Nanobody variants against a bacterial four helix bundle protein

The target is a bacterial four helix bundle protein, with the sequence: MKNELSDRLLKLAVEIIIYLRTIKNSEESKIIKYQLIKSATSSGANYEEAQGAPSKTDFSNKVRIALKEMRESNYWLKVIKEAKIDNQPILEKLLNESEELKRILGKIASKTRKGS

The starting nanobody, numbered sequentially along its chain, is: QWQLVESGGGLVQAGGSLRLSCTASGFTFSKLFMGWYRQTAGNEREWVAFISSSGRSVYADSVEGRFTISRDNAKNTVYLQMNSLKPEDTAVYYCAALDIVDETETYELYWGQGTPVTVSS

In silico complex, binder last:
Amino acid sequence: MKNELSDRLLKLAVEIIIYLRTIKNSEESKIIKYQLIKSATSSGANYEEAQGAPSKTDFSNKVRIALKEMRESNYWLKVIKEAKIDNQPILEKLLNESEELKRILGKIASKTRKGS
Amino acid sequence: QWQLVESGGGLVQAGGSLRLSCTASGFTFSKLFMGWYRQTAGNEREWVAFISSSGRSVYADSVEGRFTISRDNAKNTVYLQMNSLKPEDTAVYYCAALDIVDETETYELYWGQGTPVTVSS
């Protein structure tokens, strides 16, 4: 069975890469692009690794890292908006998806802390 | 001194199949995210497929179910198996690599030279 969350995380990272190519390079935007692409791809990678975790503790640790990276991705998207680096409609789509994925990962992280 | 070398393009009839390859050098290939894009005359490059360093793939809607991206880390190679080809798949196909160089903190999206694919009706 397909892991829908893993697919969504990868798709978001790809959509971010495509989106960022439309933003003009500057000293500031290069830094933001690097940080955002790194955090978005790392969020998905850590969640993928969680699927193969040998213990509940390892699973929980990987999910928390994935959550941290998604929070950072959401932050950098907000920086693009608030610093007025871009205002294309796709930015709102990416903000909404990153916010939703952040909440989903947060719920998973919360549940795994309760279980043993 | 990185290099991305594409191969496998050509002429094929509609409904046919083709397999593209892209061999990478000068990277830590197992850490790369790899992808394929395509470009028709007068248009921007269009994303086709992407495969993560862990092997999870995602596809553009127009090719999902017909195209398969895969990787062979031992050969530093990514593949695009294209089945059920349509005339609208006619394009120059580009290999792309995403490498995050941690020492320089520089994001880099690297491109191959492109390999042309023509699908005749």

All structures and binding effects described here are predicted by computation, not measured in a laboratory.

Step 1 changes Tyr107 to Ser in the binder's CDR3. The starting design, which is the current lead, has no reliable modelled position on the target, so what the tyrosine touches is unknown. The variant ranks worse. It cannot be placed reliably either, leaving no contacts to explain the result.

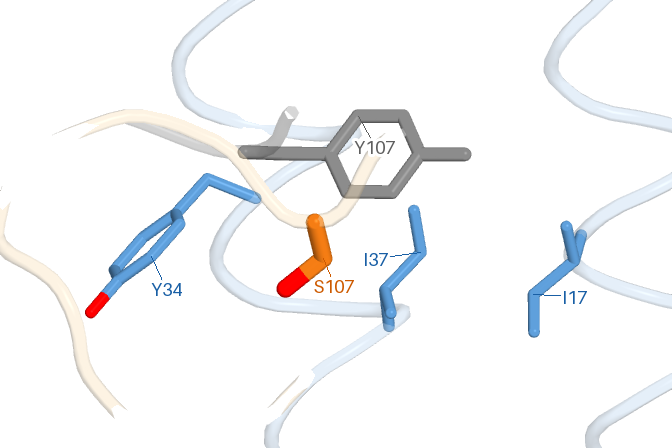
Tyr107 to Ser, with the old side chain in gray, the new one in orange, and target residues Ile17, Tyr34 and Ile37 in blue. In every panel, a dashed line is a polar contact in that particular model; some don't hold up in repeat predictions, and the text doesn't count them.

Step 2 changes Phe50 to Asp in CDR2, again with no known partners for the old residue. This is expected to hurt, and the change is dropped. The binding pose stays uncertain. Trading an aromatic ring for a small charged group may remove useful nonpolar surface, though that is an inference from chemistry alone.

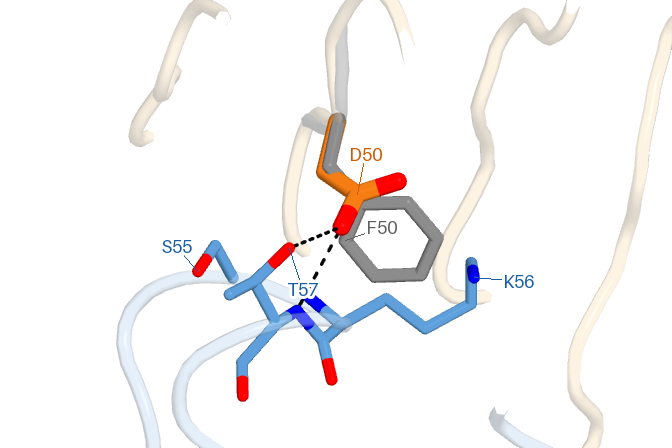
Phe50 to Asp, with the old binder laid onto the new pose beside target residues Ser55, Lys56 and Thr57.

Step 3 changes Arg56 to Ala in CDR2, where the arginine's contacts are likewise undefined. The variant is predicted to bind worse than the current lead. A long, positively charged side chain is gone, but without a dependable pose its loss cannot be tied to any target residue.

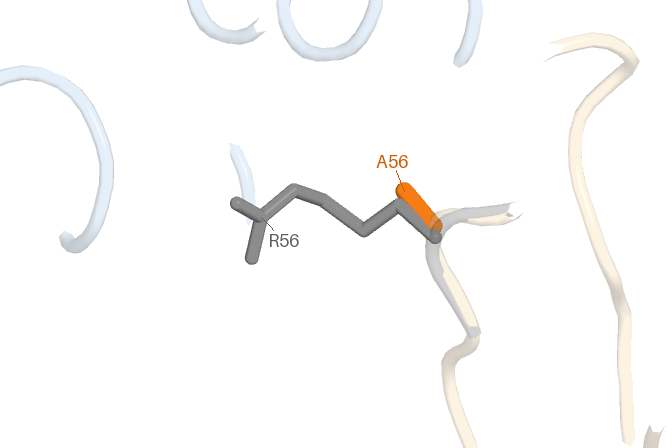
Arg56 to Ala, with the old binder laid onto the new pose and no target residue near enough to draw.

Step 4 changes Val58 to Arg, at another CDR2 position with no assigned partners. The result is a poorer predicted binder. Its placement on the target remains unsettled, so it is unclear whether the added bulk or the added charge matters.

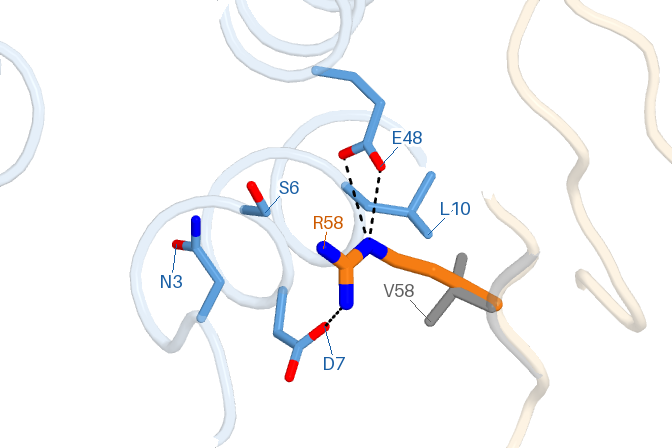
Val58 to Arg, with the old binder overlaid on the new pose near target residues Asn3, Ser6, Asp7, Leu10 and Glu48.

Step 5 changes Ser57 to Ala in CDR2, removing a hydroxyl whose contacts are unknown. The variant ranks worse, and the starting design remains the current lead. No trustworthy pose emerges to suggest why.

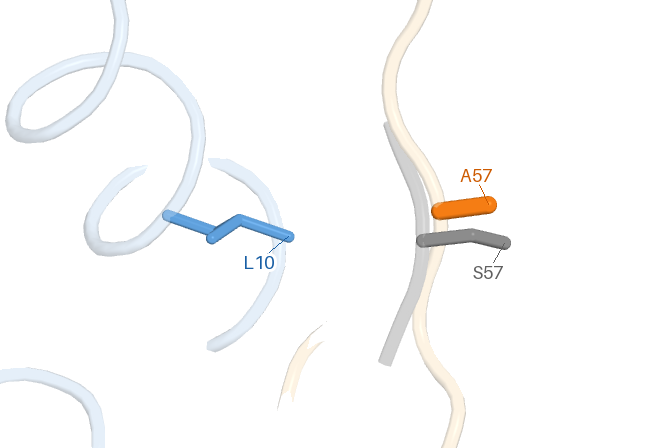
Ser57 to Ala, shown with target Leu10.

Step 6 changes Ile100 to Leu in CDR3, where the isoleucine has no established contacts. The variant is predicted to bind better and becomes the current lead. The binder now takes a well-defined position, with Leu100 resting against target Thr41. The two side chains are equal in size and both nonpolar, so the different branching may be what helps the loop settle in this sequence.

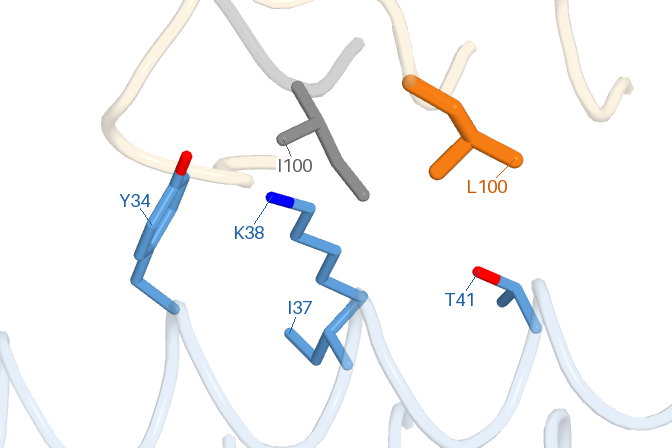
Ile100 to Leu, shown with target Tyr34, Ile37, Lys38 and Thr41.

Step 7 combines Phe33 to Asp in CDR1 with Leu109 to Asp in CDR3. In the current lead, Phe33 lies against target Thr41 and Leu109 against target Arg21. The pair ranks far worse and is not kept. The modelled pose becomes uncertain again. Two short carboxylates may fail to replace the packing of the larger nonpolar side chains, but the effect of either change alone cannot be separated out.

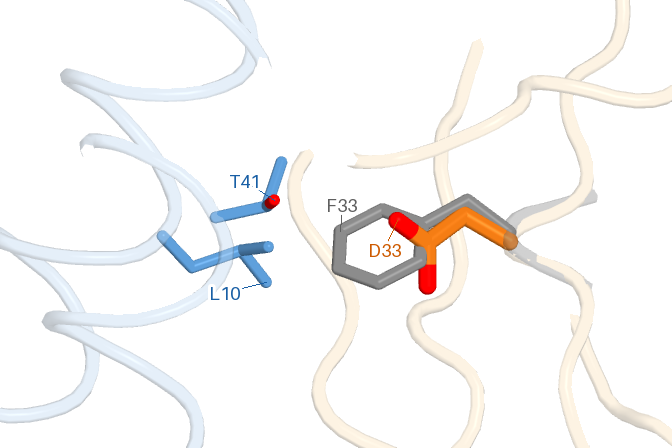
Phe33 to Asp, with the variant laid onto the earlier design's pose beside target Leu10 and Thr41.

Step 8 changes Leu98 to Ile in CDR3, where the leucine contacts target Ile17. This variant is expected to be a much weaker binder. It loses the defined pose, so there are no new contacts to inspect. Isoleucine branches closer to the backbone than leucine, which may disturb the loop or its fit against target Ile17.

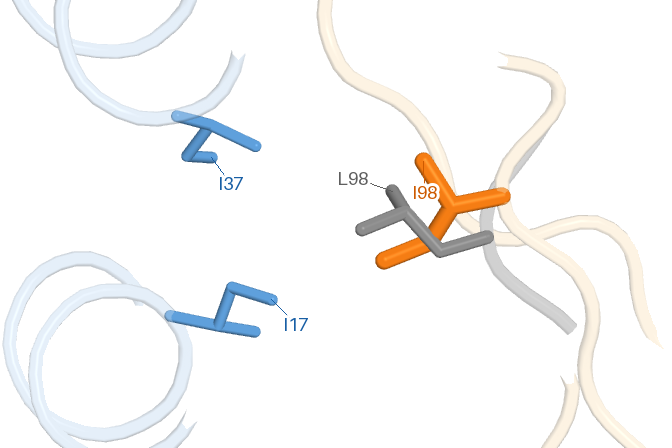
Leu98 to Ile, shown with target Ile17 and Ile37.

Step 9 changes Leu109 to Glu in CDR3, replacing a side chain that leans on target Arg21. The variant is predicted to bind far better and becomes the current lead, carrying both Leu100 and Glu109. The glutamate still lies along Arg21 and adds a salt bridge to it. In the binder's framework, Tyr37 gains packing and a hydrogen bond with the same arginine, and Trp47 reaches target Lys11. Some contacts go: binder Val58 leaves target Val14, Leu100 leaves target Thr41, and Tyr107 leaves target Lys38.

The likely reason for the gain is that glutamate complements the arginine's charge while being long enough to keep the packing. The aspartate tried here in step 7 has the same charge, but it is shorter and comes with a change at position 33, so the two acids are not directly compared.

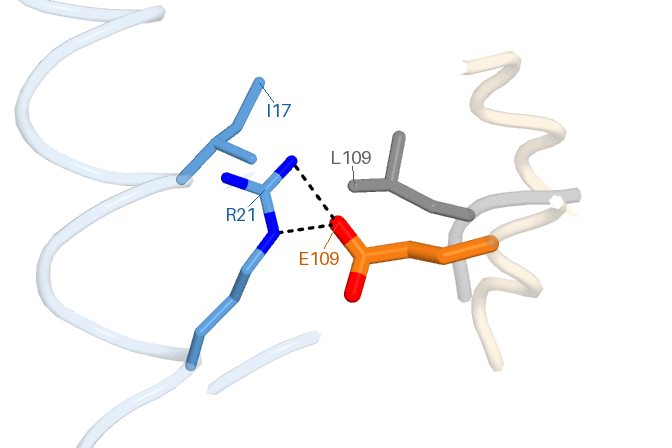
Leu109 to Glu, shown with target Ile17 and Arg21.

Step 10 changes Val58 to Tyr in CDR2. The valine sits against target Asp7, Leu10 and Lys11. The variant ranks far worse than the current lead. Tyr58 keeps target Leu10 and reaches Val14 but leaves Asp7 and Lys11. Elsewhere, binder Trp47 loses target Lys11, Arg56 loses target Ser6, and Ser54 loses its hydrogen bond to target Glu48. The ring is probably too large for the space and shifts its neighbours.

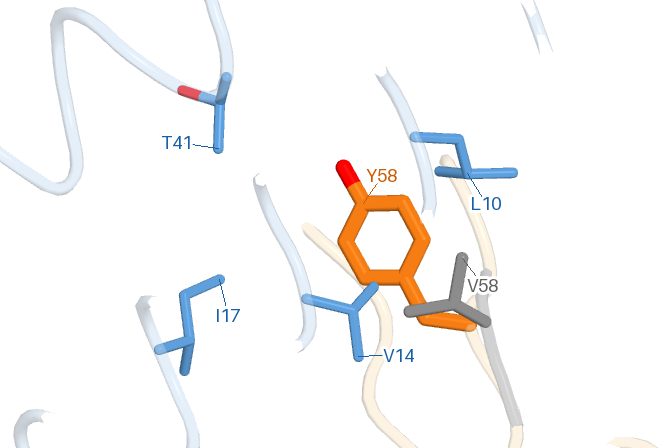
Val58 to Tyr, with the old binder laid onto the new pose near target Leu10, Val14, Ile17 and Thr41.

Step 11 pairs Phe33 to Asn in CDR1 with Thr106 to Val in CDR3. Phe33 presses on target Thr41, while Thr106 only grazes target Tyr34. Together the changes are expected to hurt badly, and neither is kept. The variant has no dependable pose. Loss of the phenylalanine ring is a plausible cause, though a contribution from Val106 cannot be excluded.

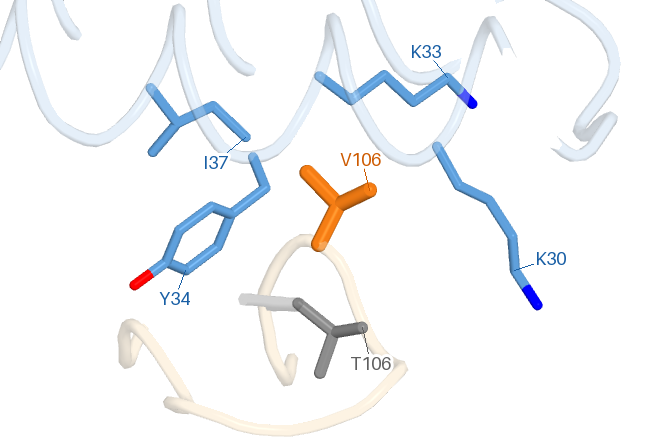
Thr106 to Val, shown with target Lys30, Lys33, Tyr34 and Ile37.

Step 12 changes Phe33 to Arg on its own, at the binder position that meets target Thr41. The result is a far poorer predicted binder. Arg33 keeps the contact with Thr41 and even adds a hydrogen bond to it, while binder Ser54 loses its hydrogen bond to target Glu48. This suggests that a flat, nonpolar ring suits the site better than a flexible, charged chain, and that an added hydrogen bond need not make up the difference.

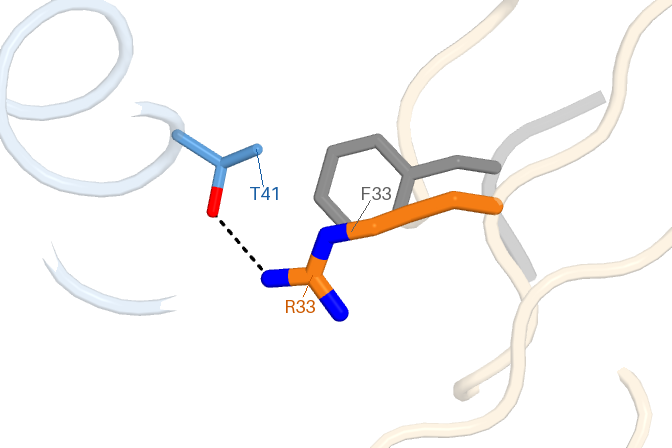
Phe33 to Arg, shown with target Thr41.

Step 13 combines Phe33 to Ile with Arg56 to Ala in the binder. Phe33 touches target Thr41, and Arg56 lies across target Asn3, Ser6, Leu10 and Glu48, forming salt bridges with Asp7 and Glu48. The variant is predicted to bind far worse. Ile33 still meets Thr41, but Ala56 retains only Leu10. Binder Phe50 also loses target Leu10, Val58 loses target Asp7, and Tyr59 loses its backbone hydrogen bond to target Lys11. The missing salt bridges likely contribute, and Arg56 to Ala alone also ranks worse in step 3, but Ile33 may share the responsibility here.

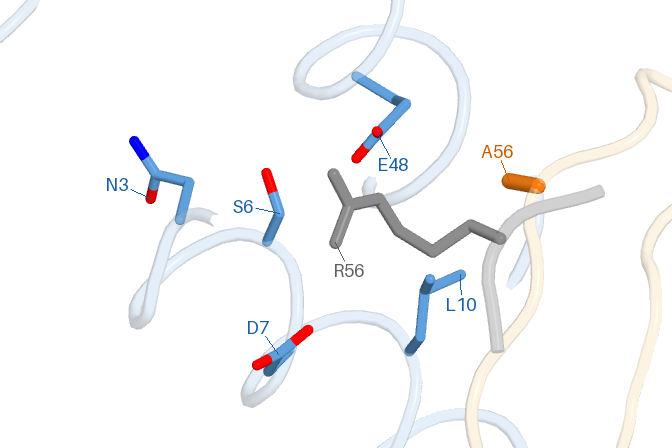
Arg56 to Ala, shown with target Asn3, Ser6, Asp7, Leu10 and Glu48.

Step 14 changes Leu100 to Ile and Val101 to Asn in CDR3. In the current lead, Leu100 contacts target Tyr34, Ile37 and Lys38, and Val101 just brushes Tyr34. The variant ranks better and becomes the current lead, with Ile100, Asn101 and Glu109 carried forward. Ile100 sits against target Ile37 and Thr41, Asn101 has only a marginal contact with Tyr34, and binder Asp102 gains packing against target Lys38.

A small rearrangement of the loop may explain the gain, but neither change can take the credit alone. Position 100 is back to its starting residue, reversing step 6, so the preference between leucine and isoleucine may depend on the surrounding sequence.

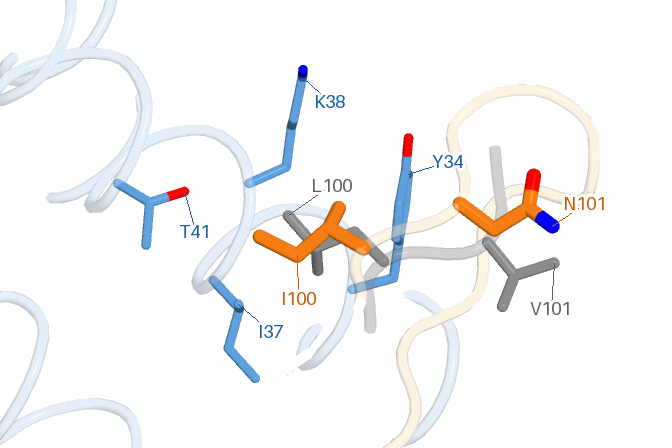
Leu100 to Ile and Val101 to Asn, shown with target Tyr34, Ile37, Lys38 and Thr41.

Step 15 changes Glu105 to Pro in CDR3, where the glutamate rests on target Tyr34. Predicted binding is about the same, and the current lead stays. Pro105 keeps that contact, which suggests that it does not depend on a negative charge.

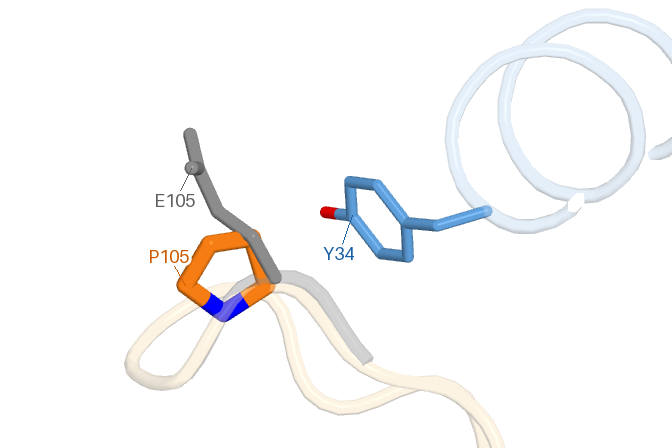
Glu105 to Pro, shown with target Tyr34.

Step 16 changes Ser52 to Asn in CDR2. The serine touches target Leu10. The variant ranks about level with the current lead and is not adopted. Asn52 holds the Leu10 contact and adds a hydrogen bond to target Glu48. That bond may do little more than replace those both groups would otherwise make with water.

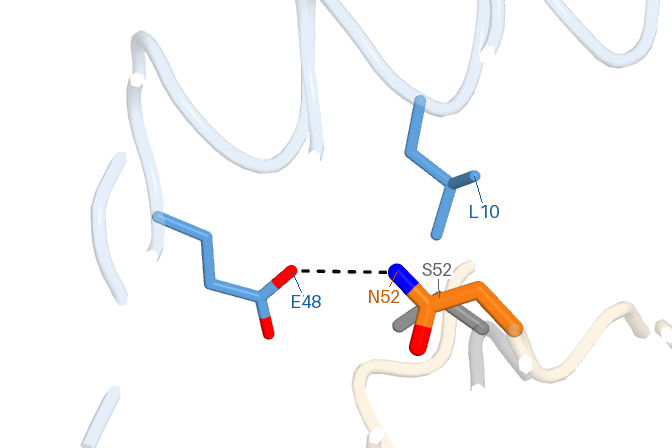
Ser52 to Asn, shown with target Leu10 and Glu48.

Step 17 changes Ile100 to Asp in CDR3, replacing the side chain that lies against target Ile37 and Thr41. This is expected to be a much weaker binder. The variant can no longer be placed with confidence. A carboxylate is probably costly to bury against this largely nonpolar patch, whereas both leucine and isoleucine can pack there.

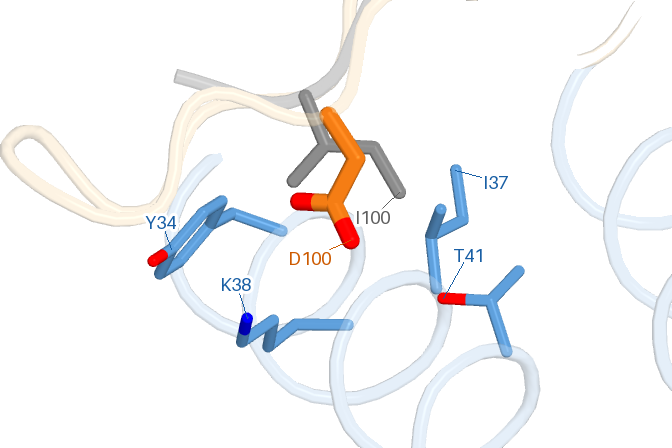
Ile100 to Asp, with the variant laid onto the earlier design's pose near target Tyr34, Ile37, Lys38 and Thr41.

Step 18 changes Ser54 to Gly in CDR2. In the current lead, the serine makes only a glancing contact with target Glu48. The change is expected to make little difference and is not kept. Gly54 is similarly at the edge of Glu48, so the serine side chain seems to contribute little in this design.

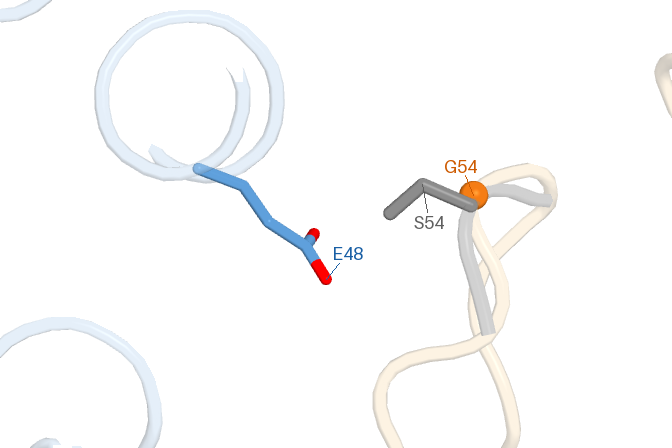
Ser54 to Gly, shown with target Glu48.

Step 19 changes Val58 to Leu in CDR2, where the valine meets target Asp7, Leu10 and Lys11. The variant ranks far worse. Leu58 keeps Leu10 and Lys11 but trades Asp7 for Val14. Binder Ile100 gains target Tyr34 and Lys38, while Trp47 loses target Lys11, Phe50 loses target Ile17, and Tyr59 loses its backbone hydrogen bond to Lys11. Even one extra carbon appears to shift the interface. A size limit would also fit the poorer results with arginine and tyrosine at this position.

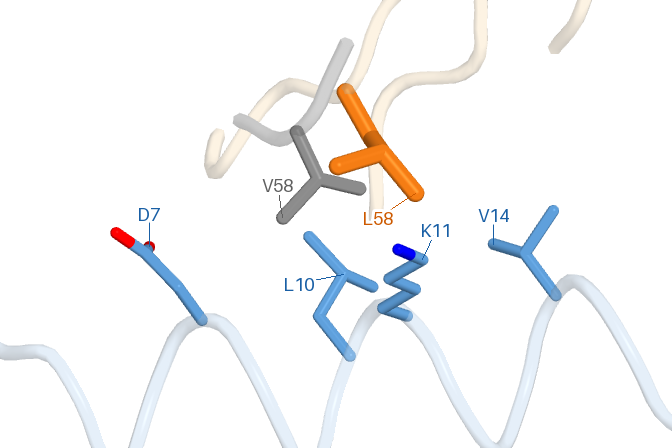
Val58 to Leu, shown with target Asp7, Leu10, Lys11 and Val14.

The best design overall is the lead from step 14. It differs from the start by Val101 to Asn and Leu109 to Glu, is predicted to bind far better, and has a confidently modelled interface. Its sequence is: QWQLVESGGGLVQAGGSLRLSCTASGFTFSKLFMGWYRQTAGNEREWVAFISSSGRSVYADSVEGRFTISRDNAKNTVYLQMNSLKPEDTAVYYCAALDINDETETYEEYWGQGTPVTVSS

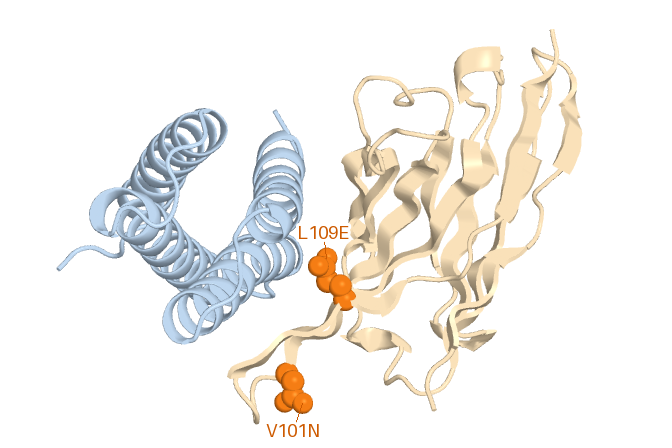
The whole final complex, with the target in pale blue, the binder in pale orange and the side chains that differ from the start as orange spheres.

The predictions favor a binder that covers the target's nonpolar helical surface and pairs with the charges around it. In the best design, binder Trp47, Phe50 and Leu98 between them cover target Leu10, Val14, Ile17 and Ile18, while binder Phe33, Ile100 and Tyr107 cover target Tyr34, Ile37 and Thr41. The best-supported charge pairing is binder Glu109 with target Arg21, which framework residues Tyr37 and Trp111 also contact. Binder Arg56 bridges target Asp7 and Glu48. Binder Asp61 pairs with target Lys11 and binder Asp102 with target Lys38, although neither aspartate is varied here.

The preferred side chains are phenylalanine at binder positions 33 and 50, arginine at 56, a compact valine at 58, leucine at 98, isoleucine or leucine at 100, tyrosine at 107 and glutamate at 109. The changes at 50 and 107 are tried only where the pose is uncertain, and Asn101 is supported only together with Ile100. Positions 52, 54 and 105 each tolerate the one alternative tried.

The predictions argue against enlarging binder position 58, putting aspartate at 50 or 100, exchanging the ring at 33 for a charged chain, and cutting back Arg56. They also favor caution with swaps that look conservative, since Leu98 to Ile and Val58 to Leu each carry a large predicted cost.